Target, a PadR family transcriptional regulator from Bacillales (possibly one domain of it): MRSDILRGHLDSIILRLLREGDSYGYELSKTISRWTAGKFEIKEATLYAVFQRLEKKQLIDSYFGERTHGGKRKYYTITPLGRAYLHEMVNEWREVKEIVDTFLEGTDE

Starting binder, a nanobody: QVQLQESGGGLVQPGGSLRLSCAASGTTYSLLLMGWYRQAPGKERELVASIFRSGSKNYAESVEGRFTISRDNVKNTLYLQMNSLKPEDTAMYYCRDMDRDSWGQGTQVTVSS

The predicted pose of the binder on its target:
């Protein structure tokens, strides 16, 4: 799969995972790999950029929690605005999928 | 690029009303999430209200019930109806495209006797 195909959906993917519970970068990257059976491996730099963007939009917050070798671990939590944003994005994705499927489904027989 | 221009600010007495407008121009095809922010002297800029293209709305506790955000997706214009104004509502009010992090120049609202 071309690495840039998911670029426009990373915000929604991270919000969807955080809807399940607060999490941190490494855990999220492993969950993405597991849920996609290794088909998508998000780079750390890309994931950090998503966190910064979502925080700036006030869709997520962060706090420090349990200790690690390098200090306290930074956790992310979805905000009420972030949950509303995810809902809007899911509805838009459904519409996009219907449009694209109209033209692409059944063409590779 | 989206360009934002606020209008409708002014001086009003306590209990009065104002309607703010924000005209969006440029690349407006995906104004998914728009918001009104305000900044009082010496304070941080705070989110007052936000609205999705779908019409779904969110308000700060301090203004809920008094302010109403709305948008016209045909004109690409965002509105803030401000009722029952208090001196504490005195601030510079800013329109924001929250997806592109674009800001207007602001419009002053002053609530005083």
């Amino acid at each position: 799969m071309r690495s840039d195909i998911l670029r426009g959906h990373l915000d929604s993917i991270i919000l969807r995972l955080l809807r399940e519970g607060d999490s941190y970068g490494y855990e999220l990257s492993k969950t993405i790999s597991r849920w996609t059976a290794g088909k998508f491996e998000i780079k750390e730099a890309t994931l950090y950029a998503v966190f910064q963007r979502l925080e700036k939009k006030q869709l997520i917050d962060s706090y420090f929690g349990e200790r690690t070798h390098g200090g306290k671990r930074k956790y992310y939590t979805i905000t009420p605005l972030g949950r509303a944003y995810l809902h809007e994005m899911v509805n838009e994705w459904r519409e996009v999928k219907e449009i694209v499927d109209t033209f692409l489904e059944g063409t590779d027989e | 690029q989206v360009q934002l221009q606020e209008s409708g600010g002014g001086l009003v007495q306590p209990g009065g009303s104002l309607r703010l407008s924000c005209a969006a121009s440029g690349t407006t095809y995906s104004l998914l999430l728009m918001g009104w922010y305000r900044q009082a002297p010496g304070k941080e800029r705070e989110l007052v209200a936000s609205i999705f293209r779908s019409g779904s709305k969110n308000y700060a506790e301090s203004v809920e019930g008094r302010f109403t955000i709305s948008r016209d997706n045909v004109k690409n214009t965002l509105y803030l109806q401000m009722n029952s104004l208090k001196p504490e509502d005195t601030a510079m009010y800013y329109c924001r495209d929250m997806d592109r992090d674009s800001w207007g120049q602001g419009t002053q609202v002053t609530v005083s006797s």

PadR proteins are DNA-binding regulators of transcription. The structures and binding outcomes on this page all came from a structure prediction model; none was measured in the laboratory.

The site lay mostly on one target helix, where L81, A84, Y85, E88 and M89 offered greasy and aromatic surface with an acid among it. Beside it sat a polar patch of the target: K56, K57 and Q58. In the starting model, the binder's L32 and L33 (CDR1) and F52 (CDR2) covered the helix, while S54 and S56 (CDR2) hydrogen-bonded to E88. D99 and D101 (CDR3) paired with the two lysines, and framework Y37 reached Q58. Each trial below was compared with the baseline, meaning the best design up to that point.

## Trial 1: S56N

The mutation was S to N at position 56, in CDR2. The serine hydrogen-bonded to the target's E88. Computed binding stayed about level, and the baseline was kept. N56 made the same hydrogen bond to E88, probably because both side chains are polar and uncharged.

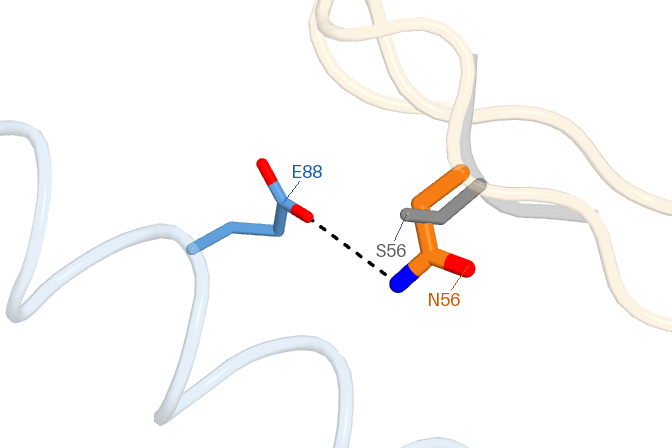
S to N at position 56 beside target E88, with the old side chain in gray, the new one in orange and the target's residue in blue. The close-ups each come from a single predicted structure, whose polar contacts are dashed; some don't hold up in repeat predictions, and the text doesn't count them.

## Trial 2: M98I

This mutation, M to I at position 98, fell in CDR3. The methionine made only light contact with the target's K57, Q58 and L81. The variant was a better predicted binder and became the baseline. I98 now lay firmly against K57. Nearby, the binder's R96 gained a hydrogen bond to Q58, and the backbone of D99 gained one to K57. The more compact isoleucine may have let the loop settle closer, though the contacts alone don't prove it.

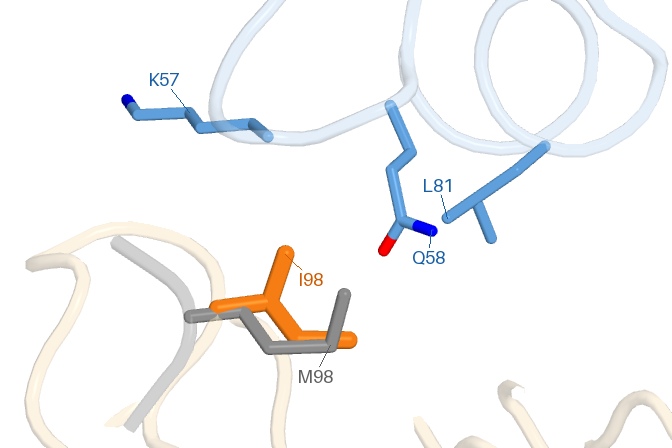
M to I at position 98, with target residues K57, Q58 and L81.

## Trial 3: F52K

At position 52 in CDR2, F was changed to K. The phenylalanine was packed against A84, Y85 and E88 on the target helix. The mutation was predicted to be very harmful, so the baseline stood. The model no longer placed the binder with confidence, which leaves no new contacts to read. A likely reason is that a charged lysine could not replace a large aromatic ring on a mostly greasy surface.

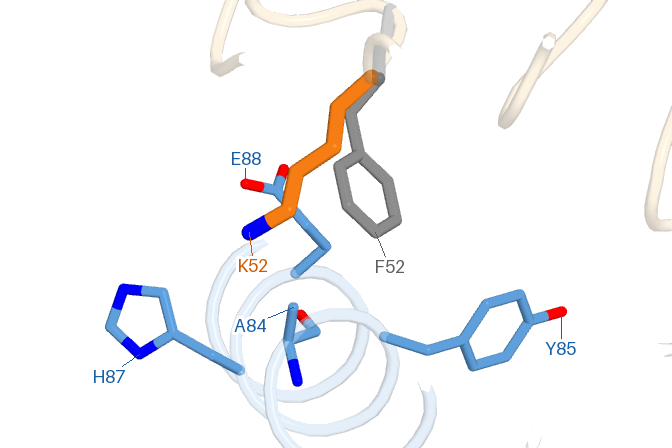
F to K at position 52, laid onto the earlier design's pose, with target residues A84, Y85, H87 and E88.

## Trial 4: L33I and D99S

Two mutations came together: L to I at position 33 in CDR1, and D to S at position 99 in CDR3. L33 packed against the target's L81 and Y85. D99 held K57 by a salt bridge and a backbone hydrogen bond, and also hydrogen-bonded to Y85. The modelled interaction became far weaker, and the baseline did not change. No reliable pose came back for the pair. Serine has no charge to offer K57, which may have contributed, but the trial cannot separate the two mutations.

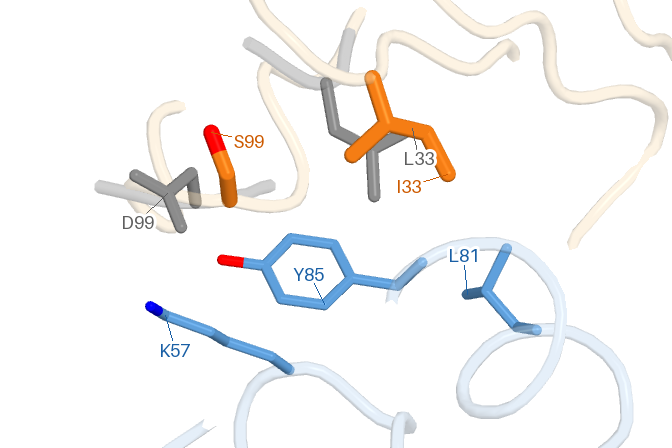
L to I at position 33 and D to S at position 99, with target residues K57, L81 and Y85.

## Trial 5: S56T

Position 56 was tested again, this time S to T. In the current baseline the serine only grazed the target's E88. The mutation was predicted to be harmless but no improvement, and it was not carried forward. T56 did form a hydrogen bond to E88. That one extra polar contact apparently counted for little in the prediction.

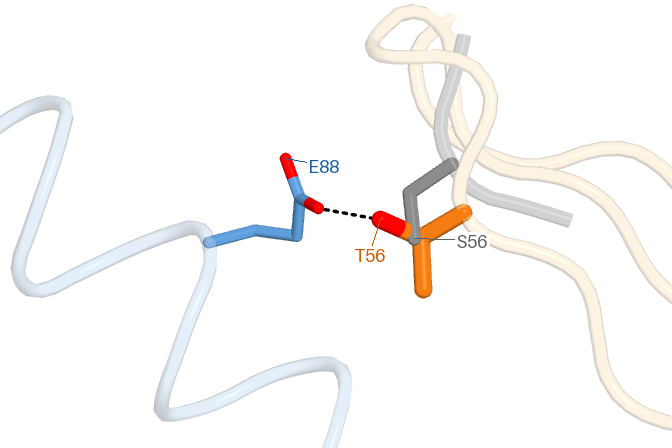
S to T at position 56, with target residue E88.

## Trial 6: S56N and N58V

Two CDR2 mutations were made: S to N at position 56 and N to V at position 58. S56 lightly touched the target's E88, and N58 lightly touched A84. Computed binding went up by a large margin, and the double mutant became the baseline. V58 now packed against P80 and L81, and the binder's F52 also gained contact with L81. N56 still made only light contact, with A84 and E88. Since S to N at 56 had changed little on the starting design, the greasy valine is the likelier source of the gain, though it was not tested alone.

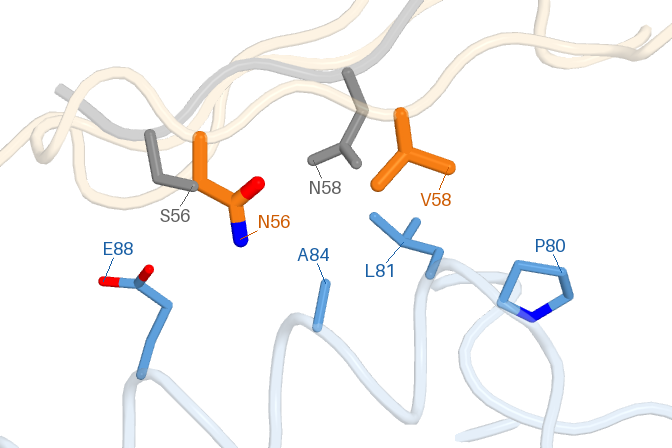
S to N at position 56 and N to V at position 58, with target residues P80, L81, A84 and E88.

## Trial 7: L32I and D99F

Here L became I at position 32 in CDR1, and D became F at position 99 in CDR3. L32 packed against the target's Y85 and M89, while D99 made a salt bridge to K57 and a hydrogen bond to Y85. This was a far poorer predicted binder, and the baseline stayed in place. I32 held no steady contact, F99 only skimmed K57 and Y85, and the binder's L33 lost its packing on Y85. Phenylalanine cannot pair with a lysine's charge, which may explain part of the drop; the share due to each mutation is unknown.

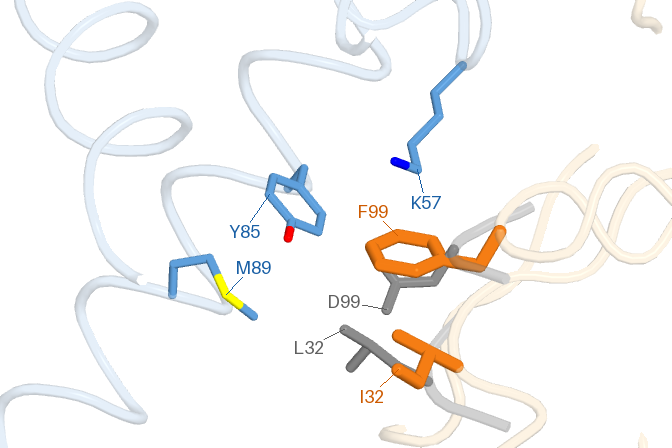
L to I at position 32 and D to F at position 99, with target residues K57, Y85 and M89.

## Trial 8: S54T and D99W

The pair was S to T at position 54 in CDR2 and D to W at position 99 in CDR3. S54 hydrogen-bonded to the target's E88; D99 had its salt bridge to K57 and hydrogen bond to Y85. Together the mutations were predicted to be severely harmful, and the baseline was retained. T54 kept the bond to E88 and packed on it as well. W99 packed on Y85 and had a backbone hydrogen bond to K57, but the salt bridge was gone, and so was the packing of the binder's L32 and L33 on the helix. The bulky tryptophan may have displaced those leucines.

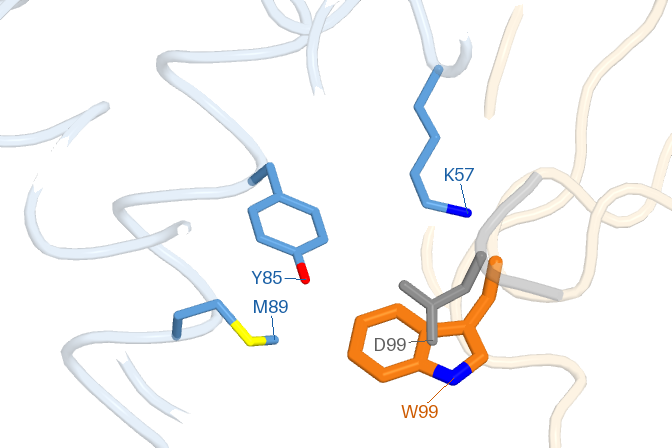
D to W at position 99, with target residues K57, Y85 and M89.

## Trial 9: F52Y and D101G

F was changed to Y at position 52 in CDR2, and D to G at position 101 in CDR3. F52 packed against the target's L81, A84, Y85 and E88, and D101 packed on K56 and formed a salt bridge with it. The modelled interaction weakened drastically, leaving the baseline as it was. The model gave no dependable placement. Glycine has no side chain with which to hold K56, a plausible part of the loss, but the effect of tyrosine at 52 remains unresolved.

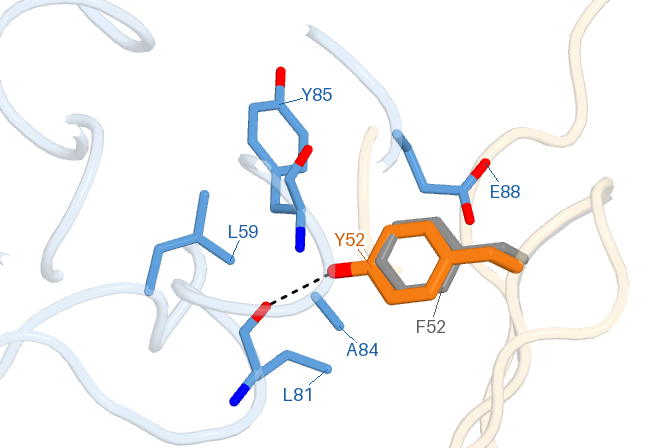
F to Y at position 52, with target residues L59, L81, A84, Y85 and E88.

## Trial 10: K57T

The binder's own K57, in CDR2, was changed from K to T. It is not to be confused with the target's K57, and it had no steady contact with the target. Computed binding hardly moved, and the mutation was not adopted. T57 made no steady contact either, which fits a position outside the interface.

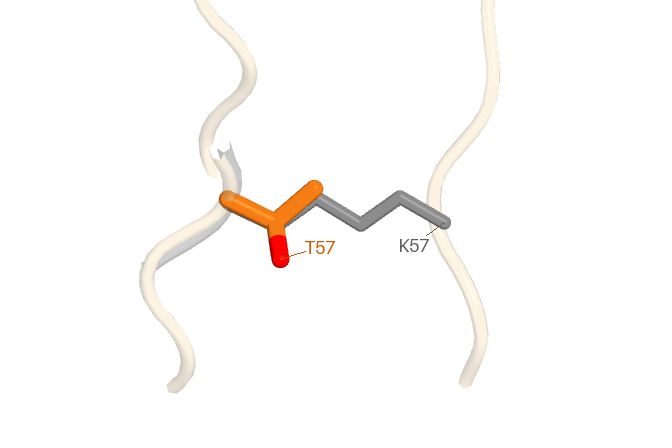
K to T at binder position 57, where no target residue is close enough to be drawn.

## Trial 11: L32K and F52M

L to K at position 32 in CDR1 was combined with F to M at position 52 in CDR2. L32 packed on the target's Y85 and M89, and F52 covered L81, A84, Y85 and E88. The result was a much poorer predicted binder, so the baseline held. K32 formed a salt bridge with the target's E92 but gave up the packing on Y85 and M89. M52 kept A84, Y85 and E88 but lost L81. The new charge pair probably did not make up for the lost greasy contact.

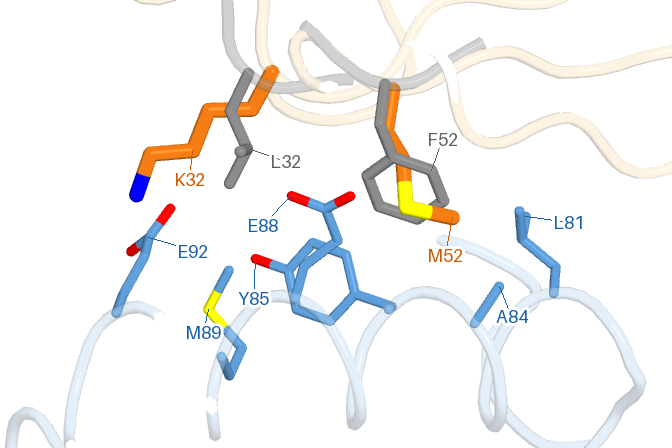
L to K at position 32 and F to M at position 52, with target residues L81, A84, Y85, E88, M89 and E92.

## Trial 12: N56R and D99I

N became R at position 56 in CDR2, and D became I at position 99 in CDR3. N56 lightly touched the target's A84 and E88; D99 bridged to K57 and hydrogen-bonded to Y85. Computed binding went down, and the baseline was unchanged. R56 looked busy: it packed on A84 and H87, hydrogen-bonded to H87 and formed a salt bridge with E88. I99, however, only brushed K57 and Y85, and the binder's L32 and L33 lost their packing on the helix. Losing the acid at 99 may have outweighed what arginine added, but neither mutation was tested alone.

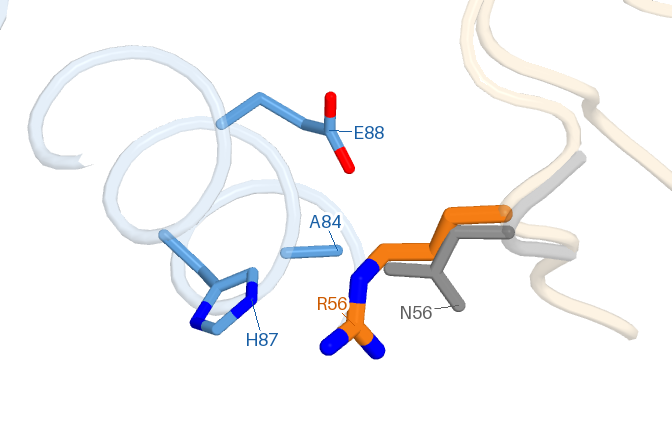
N to R at position 56, with target residues A84, H87 and E88.

## Trial 13: V58I

The valine at position 58 in CDR2 was changed from V to I. It packed on the target's P80 and L81. The variant was a poorer predicted binder, and the valine stayed. I58 kept L81 but lost P80, perhaps because the larger side chain fitted less well there.

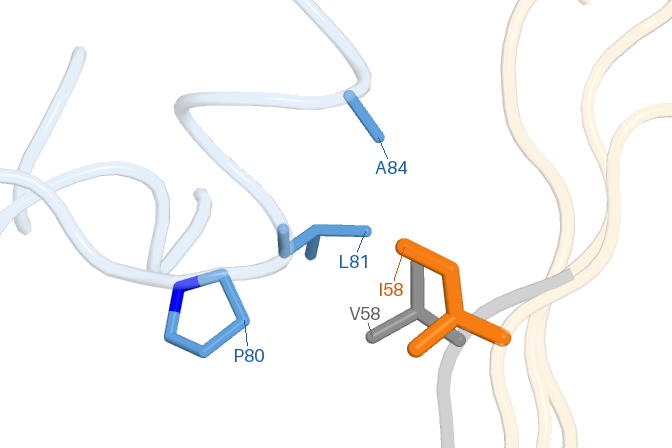
V to I at position 58, with target residues P80, L81 and A84.

## Trial 14: Y29S

In CDR1, Y was changed to S at position 29. The tyrosine had no steady contact with the target. The mutation was predicted to be harmless, with no gain to carry forward. S29 also stayed clear of the target, so little change was to be expected.

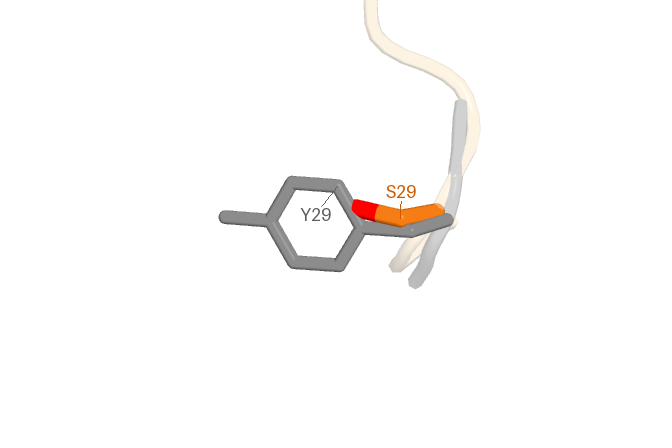
Y to S at position 29, where no target residue is close enough to be drawn.

## Trial 15: L33Y

L was changed to Y at position 33 in CDR1. The leucine packed against the target's L81 and Y85. Predicted binding fell sharply, and the baseline remained. The model could not settle on a pose. Tyrosine is larger and more polar than leucine, and the space against L81 and Y85 may not have accommodated it.

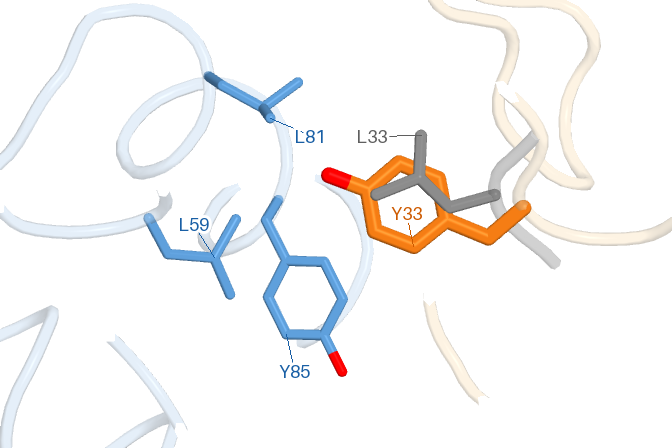
L to Y at position 33, with target residues L59, L81 and Y85.

## Trial 16: L31I and L32F

Two neighbours in CDR1 changed: L to I at position 31 and L to F at position 32. L31 had no steady contact, while L32 packed on the target's Y85 and M89. The modelled interaction got stronger, and the pair entered the baseline. F32 kept Y85 and M89 and added E88 and E92. Elsewhere in the binder, R53 gained a salt bridge with E92, and D99 now packed on Y85. I31 still touched nothing steadily, so the broader aromatic ring at 32 is the likelier contributor, although the two were not separated.

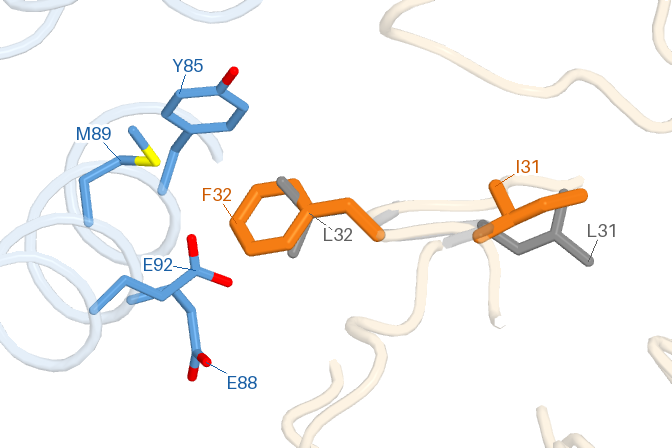
L to I at position 31 and L to F at position 32, with target residues Y85, E88, M89 and E92.

## The final design

The design from trial 16 was the best overall, and was predicted to bind far better than the starting one. It carried L31I, L32F, S56N, N58V and M98I.

Final binder: QVQLQESGGGLVQPGGSLRLSCAASGTTYSIFLMGWYRQAPGKERELVASIFRSGNKVYAESVEGRFTISRDNVKNTLYLQMNSLKPEDTAMYYCRDIDRDSWGQGTQVTVSS

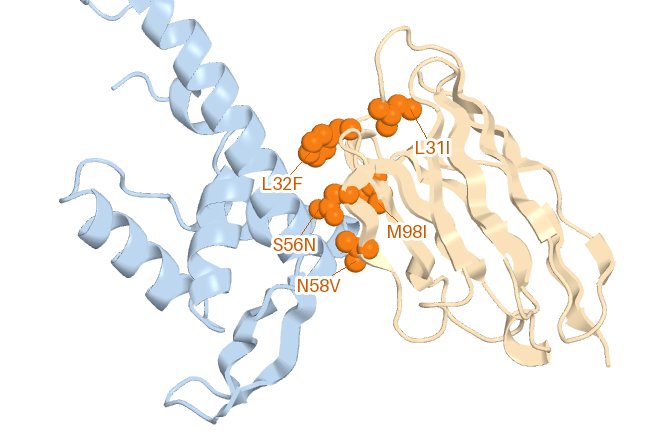
The whole final complex, with the target in pale blue, the binder in pale orange and the side chains that differ from the start as orange spheres.

## What this target wants from a binder

The predictions favor a greasy, well-fitted surface against the target helix, flanked by acids that face its lysines.

On the helix, position 52 wanted phenylalanine: lysine alone was very harmful, and tyrosine and methionine each appeared in pairs that failed badly. Position 33 favored leucine, since tyrosine alone was also very harmful; isoleucine failed only alongside a change at 99. Position 32 seemed to suit a large aromatic side chain over Y85 and M89, while lysine and isoleucine there belonged to losing pairs. Position 58 favored a small greasy side chain on P80 and L81, with valine ahead of isoleucine.

On the polar side, D99 faced the target's K57 and Y85. Serine, phenylalanine, tryptophan and isoleucine all lost there, though always beside a second mutation, so keeping the acid is a strong hint and not a proof. D101 faced K56 in the same way, on thinner evidence. At 98, isoleucine against K57 was preferred to methionine.

Position 56 was forgiving: serine, asparagine and threonine scored much alike near E88. The things to avoid are charge or extra bulk where the binder meets the greasy helix, and trading the acid at 99 for a greasy or merely polar residue. A new salt bridge or hydrogen bond at the edge was not, by itself, a sign of better predicted binding.